Client: My target is an addiction module toxin of the RelE/StbE family, from Bacillota. The site is a mostly helical surface with an adjoining strand, and the binder is a nanobody.

Target sequence: MTVRYTPEAIHDLQSLRDYIGKILGNPKAASRIAKLILDTCGQLKNHPQLGASVEAKTGHATDLRFVICEKWLAFYRVDENIISVARILDGRQDYLHILFGADRK

Starting nanobody: EVQLLESGGGEVQPGGSLRLSCAASGFTVSGEILSWYRQAPGKQREWVSVIYDDDNTRYAESVKGRFTISRDNAKNTLYLQMSSLRAEDTAVYYCAKHDFSDGELRQYWGQGTLVTVKP

The predicted pose of the binder on its target:
Amino acid sequence: MTVRYTPEAIHDLQSLRDYIGKILGNPKAASRIAKLILDTCGQLKNHPQLGASVEAKTGHATDLRFVICEKWLAFYRVDENIISVARILDGRQDYLHILFGADRK
Amino acid sequence: EVQLLESGGGEVQPGGSLRLSCAASGFTVSGEILSWYRQAPGKQREWVSVIYDDDNTRYAESVKGRFTISRDNAKNTLYLQMSSLRAEDTAVYYCAKHDFSDGELRQYWGQGTLVTVKP
């Protein structure tokens, strides 16, 4: 199995690094969190079902799963031999709107 | 050493077409995940298109149906064919390679090529 990152997930990762590193002034924490997220997502190539089901957790019809990395959630889907990390979002935000808002068609 | 060199930018009228090239060295474009980004003056760099290792492609909504990403493995080159160009497409265009090995995001960028769509 191969782990891929969507352009949206790459942007999410860059944004959280910039927020923690530049806005909060903590570049060491930014690097640590980014590495934690990437290491956790890397484990999915050997354990594609490691994350919890978004549908089971929320009732929203979807094939997405997620892993928890401190307060961040990495949302992914498994499609044949591909694991696609779709988004990396703060778990305290309205991530259901970001994932499944009216423009999710 | 991984290097990316964009070319093919220039001035074009609205509705015109242009093909950008990205010559790669230090790695083989075949089987790689490669992207185009752009940065308009005073704005953040934004994603435009990606070609995956299996040749599946995706596009930003703003360019869908107008831009085509492709690669030529024999020339070790990535392309962006642009058509129906608009003023909002004016930007410096960059090709990029993202490497996620060893728990690190390592990004490789070219120097960029300027595309100007004149009113």
């Amino acid at each position: 199995m191969t782990v891929r990152y969507t352009p949206e997930a790459i942007h999410d990762l860059q944004s959280l690094r910039d927020y923690i590193g530049k806005i909060l002034g903590n570049p060491k924490a930014a690097s640590r969190i980014a590495k934690l997220i990437l290491d956790t997502c890397g484990q999915l190539k050997n354990h594609p079902q490691l994350g919890a089901s978004v549908e089971a957790k929320t009732g929203h019809a979807t094939d997405l799963r997620f892993v928890i990395c401190e307060k961040w959630l990495a949302f992914y889907r498994v499609d044949e031999n591909i694991i696609s990390v779709a988004r990396i979002l703060d778990g305290r935000q309205d991530y259901l709107h970001i994932l499944f808002g009216a423009d999710r068609k | 050493e991984v290097q990316l060199l964009e070319s093919g930018g220039g001035e074009v009228q609205p509705g015109g077409s242009l093909r950008l090239s990205c010559a790669a060295s230090g790695f083989t474009v075949s089987g790689e995940i490669l992207s185009w980004y752009r940065q308009a003056p005073g704005k953040q760099r934004e994603w435009v298109s990606v070609i995956y290792d299996d040749d599946n492609t995706r596009y930003a909504e703003s360019v869908k149906g107008r831009f085509t990403i492709s690669r030529d493995n024999a020339k070790n080159t990535l392309y962006l064919q642009m058509s129906s160009l608009r003023a909002e497409d004016t930007a410096v265009y960059y090709c990029a390679k993202h490497d996620f090995s060893d728990g690190e995001l390592r990004q490789y960028w070219g120097q960029g090529t300027l595309v100007t769509v004149k009113p």

Consultant: All structures and binding outcomes here come from computation rather than measurement. Numbering is sequential along each chain, not by an antibody scheme. Each trial edits the reference, meaning the best design so far.

Client: What does G103E do in the nanobody's CDR3?

Consultant: It underperforms badly in silico. Gly103 only grazes the target's Lys35, Leu38 and Asp39, and the glutamate variant has no reliable pose. Crowding or repulsion from Asp39 may be responsible.

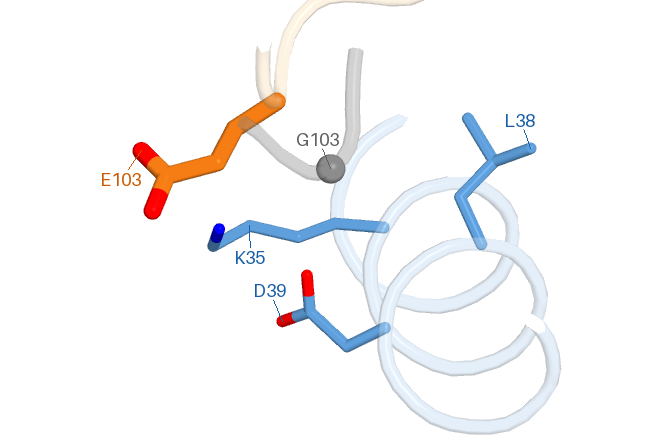
G103E overlaid on the reference pose, with the old residue gray, the new one orange and target Lys35, Leu38 and Asp39 blue. In every panel, a dashed line is a polar contact in that particular model; only those that persist from model to model count as bonds in the text.

Client: And Y52S, in CDR2?

Consultant: Predicted affinity is far lower. Tyr52 lies against target Arg4, and with serine the binder cannot be placed confidently. A small hydroxyl side chain probably cannot replace the ring's broad surface.

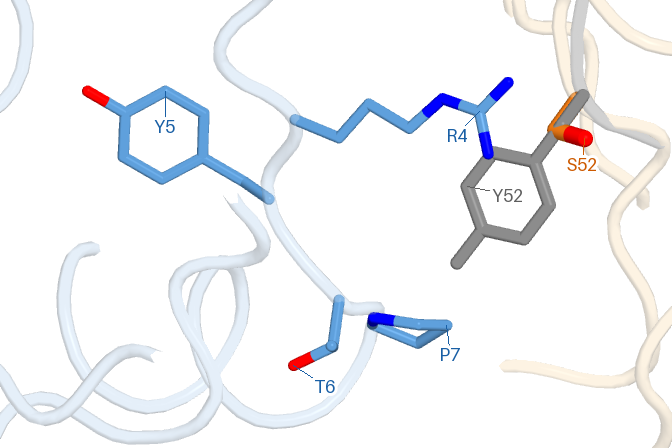
Y52S overlaid on the reference pose, near target Arg4 to Pro7.

Client: How does Q107R fare in CDR3?

Consultant: It comes out behind in the prediction. Gln107 hydrogen-bonds to target Gln14, while the arginine variant's pose is uncertain. Arginine also donates hydrogen bonds, but may be too long here.

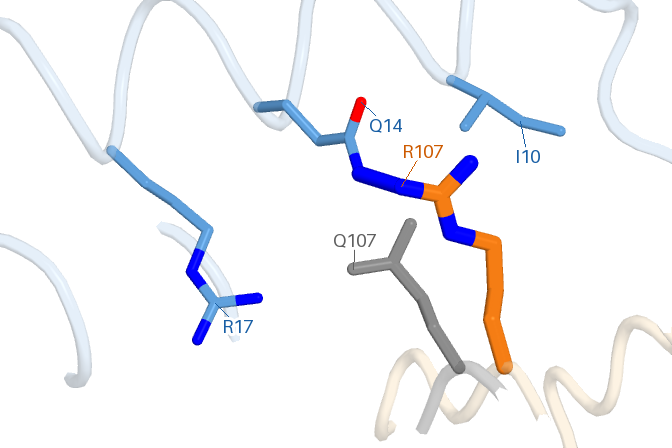
Q107R beside target Ile10, Gln14 and Arg17.

Client: What about R58S in CDR2?

Consultant: It is a much poorer predicted binder. Arg58 forms a salt bridge with target Glu8. Serine has neither the charge nor the reach for that, which may be why no convincing pose emerges.

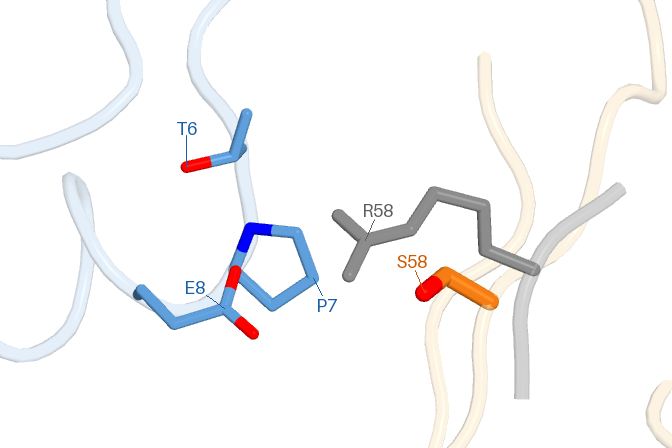
R58S beside target Thr6, Pro7 and Glu8.

Client: And D54Q, in the same loop?

Consultant: It is far inferior by the score. Asp54 makes a salt bridge to target Arg4, and with glutamine the placement is unresolved. A neutral amide seems a poor substitute for a negative charge.

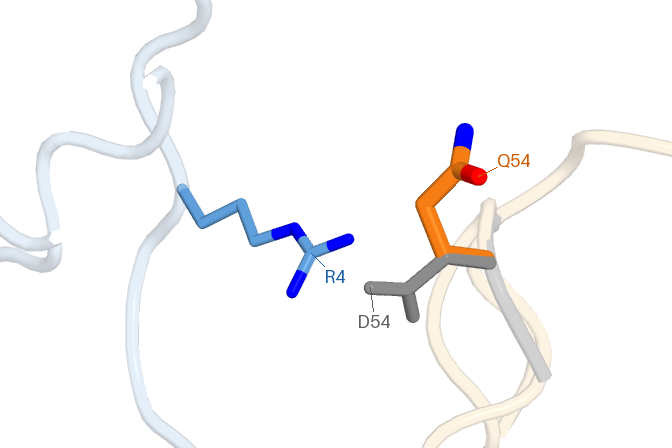
D54Q overlaid on the reference pose, near target Arg4.

Client: What happens with Y52H?

Consultant: It falls far behind in the prediction. Tyrosine's packing against target Arg4 gives way to an uncertain pose. Histidine is aromatic but smaller and more polar, so a ring alone appears insufficient.

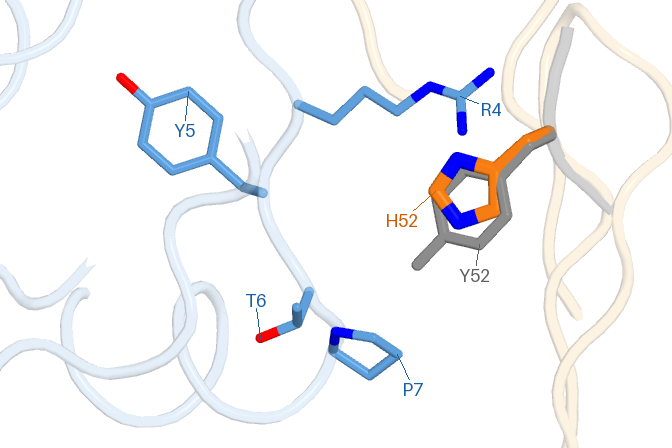
Y52H overlaid on the reference pose, near target Arg4 to Pro7.

Client: How about G103Y?

Consultant: Predicted affinity is lower. Where glycine hardly made contact, tyrosine packs against target Lys35 and Leu38 and hydrogen-bonds to Asp39. The pose shifts, too. Binder Tyr52 gains packing on target Tyr5 and a hydrogen bond to its backbone, and binder Asn56 meets target Arg4, but binder Asp53 loses its salt bridge to that arginine. The added contacts apparently do not repay the shift and the lost bridge.

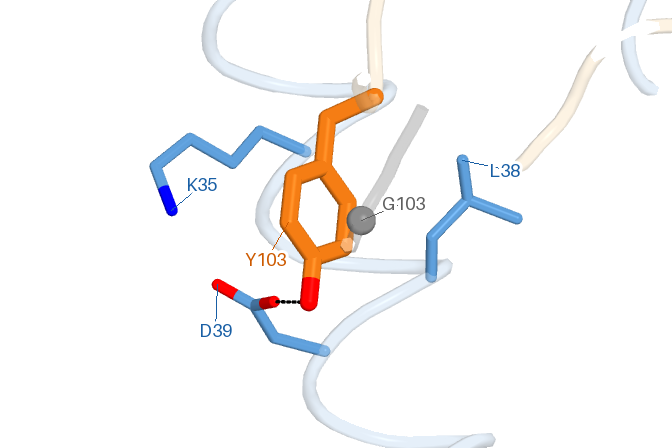
G103Y beside target Lys35, Leu38 and Asp39.

Client: And G103W?

Consultant: It underperforms by a wide margin in silico. Glycine's light contact with target Lys35, Leu38 and Asp39 is replaced by no dependable pose. Together with glutamate and tyrosine, this suggests limited room, or a loop shape that needs glycine.

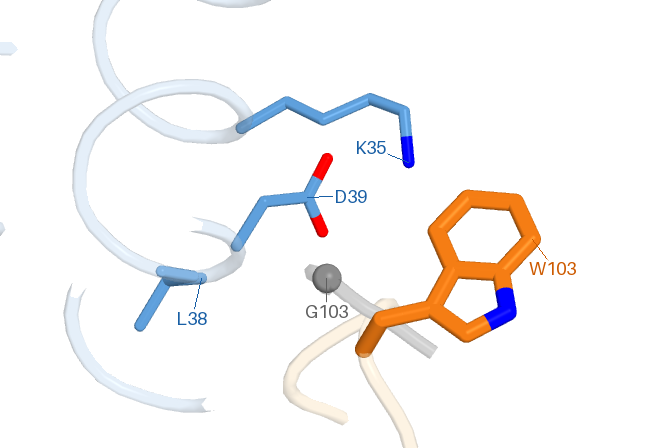
G103W overlaid on the reference pose, near target Lys35, Leu38 and Asp39.

Client: What does Y52E give?

Consultant: A far poorer predicted binder. Glutamate could in principle pair with target Arg4, where tyrosine rests, yet the model finds no trustworthy arrangement. Packing surface seems to matter more than charge at this position.

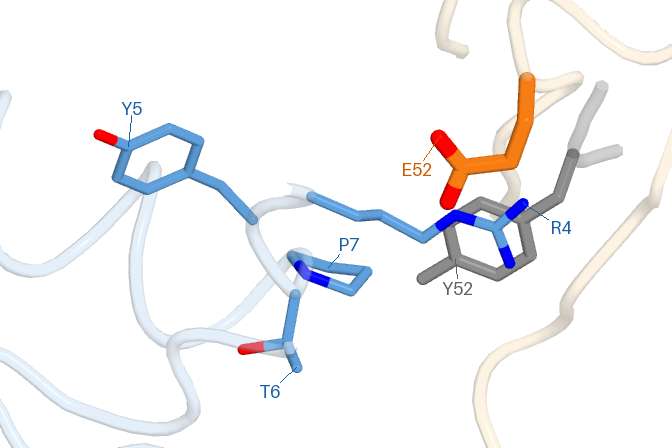
Y52E beside target Arg4 to Pro7.

Client: What about L105V in CDR3?

Consultant: By the score it is greatly inferior, so the starting design is still the reference. Leu105 sits against target Leu13, and valine leaves the pose in doubt. Its shorter side chain may not reach that helix.

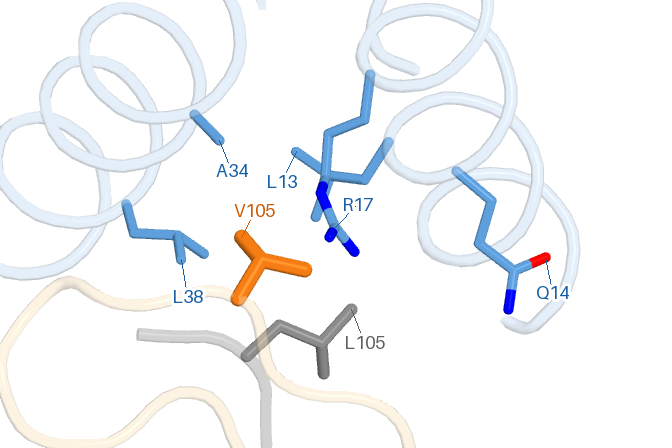
L105V with target Leu13, Gln14, Arg17, Ala34 and Leu38.

Client: And F100I, also in CDR3?

Consultant: It outperforms the reference in silico and is carried forward. Phe100 packs against target Tyr5 and Ile10, whereas Ile100 meets Tyr5 and Leu38, and binder Leu105 picks up target Ile10. The smaller, branched side chain may let both binder residues settle into this hydrophobic patch.

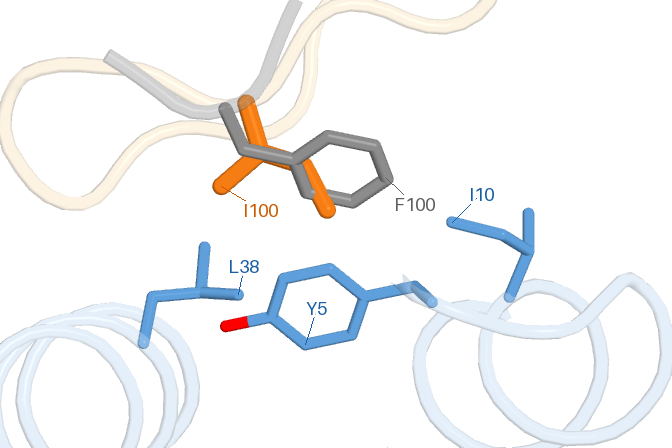
F100I beside target Tyr5, Ile10 and Leu38.

Client: How does the nearby D102G compare?

Consultant: Predicted affinity is essentially unchanged, and the reference keeps Asp102. Aspartate and glycine both make a backbone hydrogen bond with target Lys35, so the side chain probably contributes little.

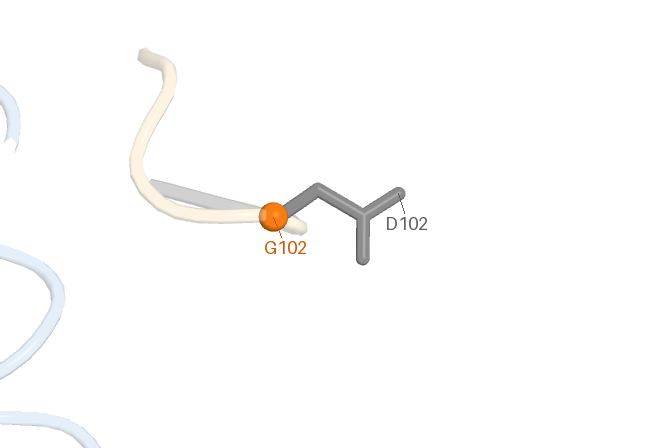
D102G, with no target residue near enough to be drawn.

Client: What does Q107T do?

Consultant: It comes out ahead in the prediction and joins F100I in the reference. In the Ile100 design, Gln107 only brushes target Ile10 and Gln14, while Thr107 hydrogen-bonds to Gln14. A short side chain may hold its polar group in place more readily than glutamine or arginine can.

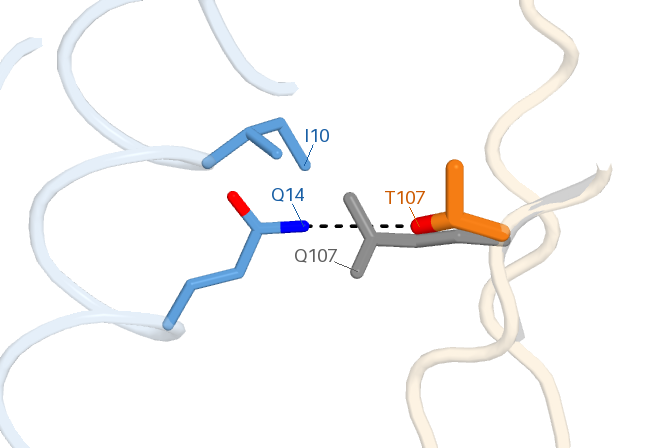
Q107T beside target Ile10 and Gln14.

Client: And I100F, with Thr107 present?

Consultant: Predicted affinity is much lower. Phenylalanine keeps target Tyr5 and trades Leu38 for Ile10. Binder Tyr52 gains a hydrogen bond to the backbone of target Tyr5, but binder Val50 leaves target Pro7, and binder Asp53 and Arg58 lose their salt bridges to target Arg4 and Glu8. The ring's bulk seems to disturb distant parts of the interface.

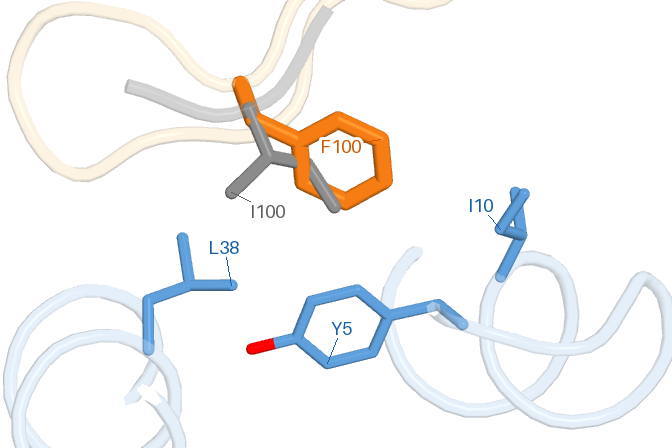
I100F beside target Tyr5, Ile10 and Leu38.

Client: What about I100W?

Consultant: It underperforms severely in silico. Isoleucine fits against target Tyr5 and Leu38, but tryptophan yields no credible pose. As with phenylalanine, the patch appears to suit a compact side chain better.

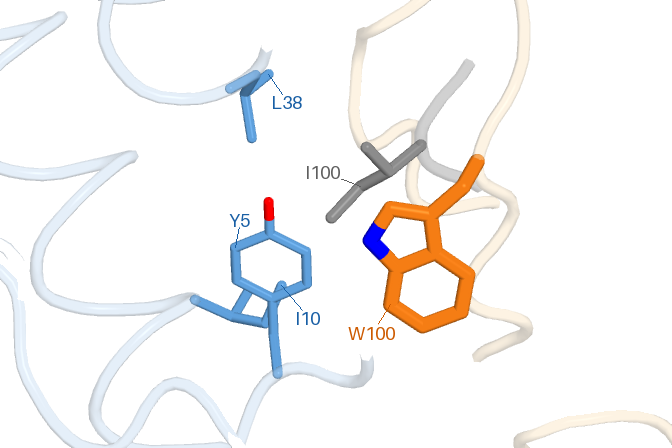
I100W overlaid on the reference pose, near target Tyr5, Ile10 and Leu38.

Client: How does Y52L fare?

Consultant: It comes out far behind in the prediction. With leucine replacing the ring against target Arg4, the binder's position is uncertain. Given serine, histidine and glutamate as well, I infer that arginine favors tyrosine's broad, flat face.

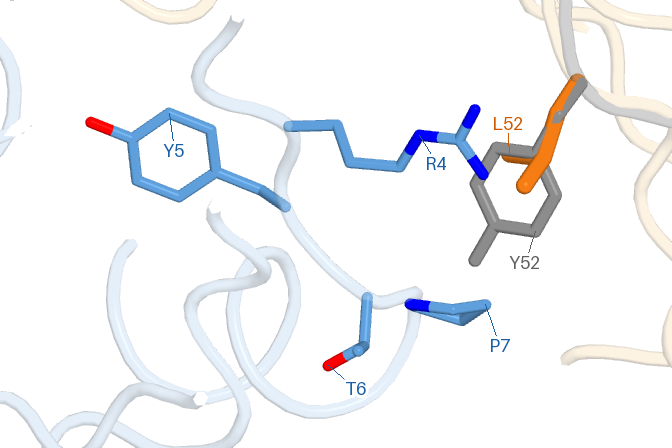
Y52L overlaid on the reference pose, near target Arg4 to Pro7.

Client: And N56S in CDR2?

Consultant: It is superior by the score and becomes the reference. Asn56 has no consistent contact with the target, and Ser56 only skims target Arg4. The contacts do not explain this gain.

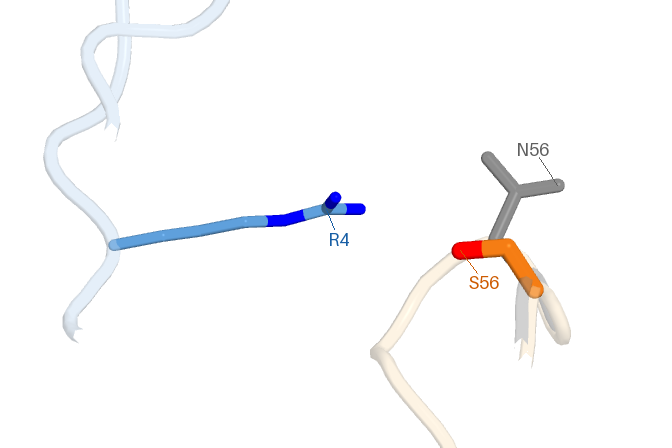
N56S beside target Arg4.

Client: What happens with L105I?

Consultant: It is a much poorer predicted binder, so leucine stays. Leu105 lies against target Ile10, Leu13 and Gln14, with a backbone hydrogen bond to Arg17. Isoleucine keeps that bond but packs against Leu13 and Arg17. Binder Ile100 picks up target Ile10 and binder Ser56 hydrogen-bonds to target Arg4, while binder Asp53 loses its salt bridge there. Isoleucine and valine both branch next to the backbone, which may fit this helix poorly.

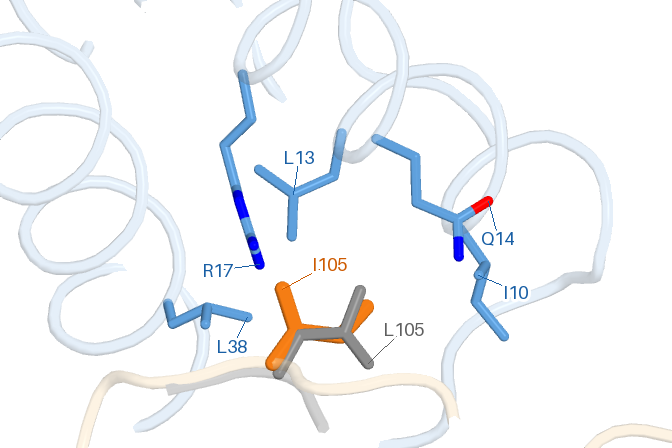
L105I with target Ile10, Leu13, Gln14, Arg17 and Leu38.

Client: Which design ranks highest overall?

Consultant: The one carrying N56S, F100I and Q107T. It far outperforms the start in silico, and its interface is confidently predicted.

Final nanobody: EVQLLESGGGEVQPGGSLRLSCAASGFTVSGEILSWYRQAPGKQREWVSVIYDDDSTRYAESVKGRFTISRDNAKNTLYLQMSSLRAEDTAVYYCAKHDISDGELRTYWGQGTLVTVKP

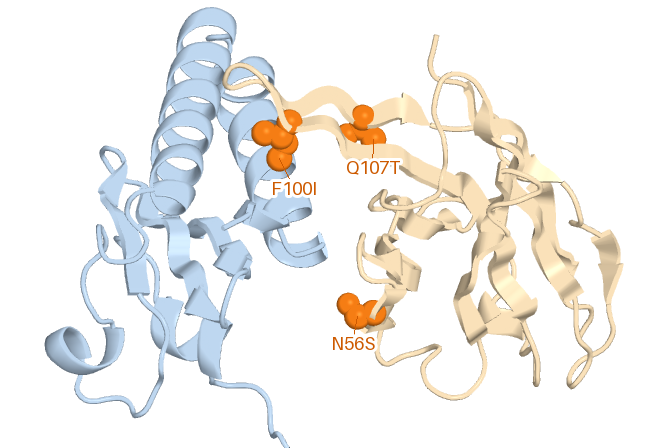
The whole final complex, with the target pale blue, the binder pale orange and side chains differing from the start as orange spheres.

Client: So what does this target want from a binder?

Consultant: In CDR2, the predictions favor aromatic packing and matching charges: Tyr52, Asp53 and Asp54 around target Arg4, and Arg58 opposite target Glu8. Serine is preferred to asparagine at 56, for unclear reasons. The binder's Val50 and framework Trp47 cover target Pro7, though neither is varied here.

In CDR3, they favor precisely shaped aliphatic side chains: Ile100 against target Tyr5 and Leu38, and Leu105 along target Ile10, Leu13 and Gln14. Binder His98, also unvaried, rests on target Ile10, and the short, polar Thr107 hydrogen-bonds to target Gln14. Position 102 tolerates aspartate or glycine.

They disfavor large rings at 100, bulky or acidic replacements for Gly103, branching next to the backbone at 105, arginine at 107, replacing Tyr52, and removing the charge at 54 or 58. Extra contacts alone do not ensure higher predicted affinity, so check what each edit costs across the rest of the interface.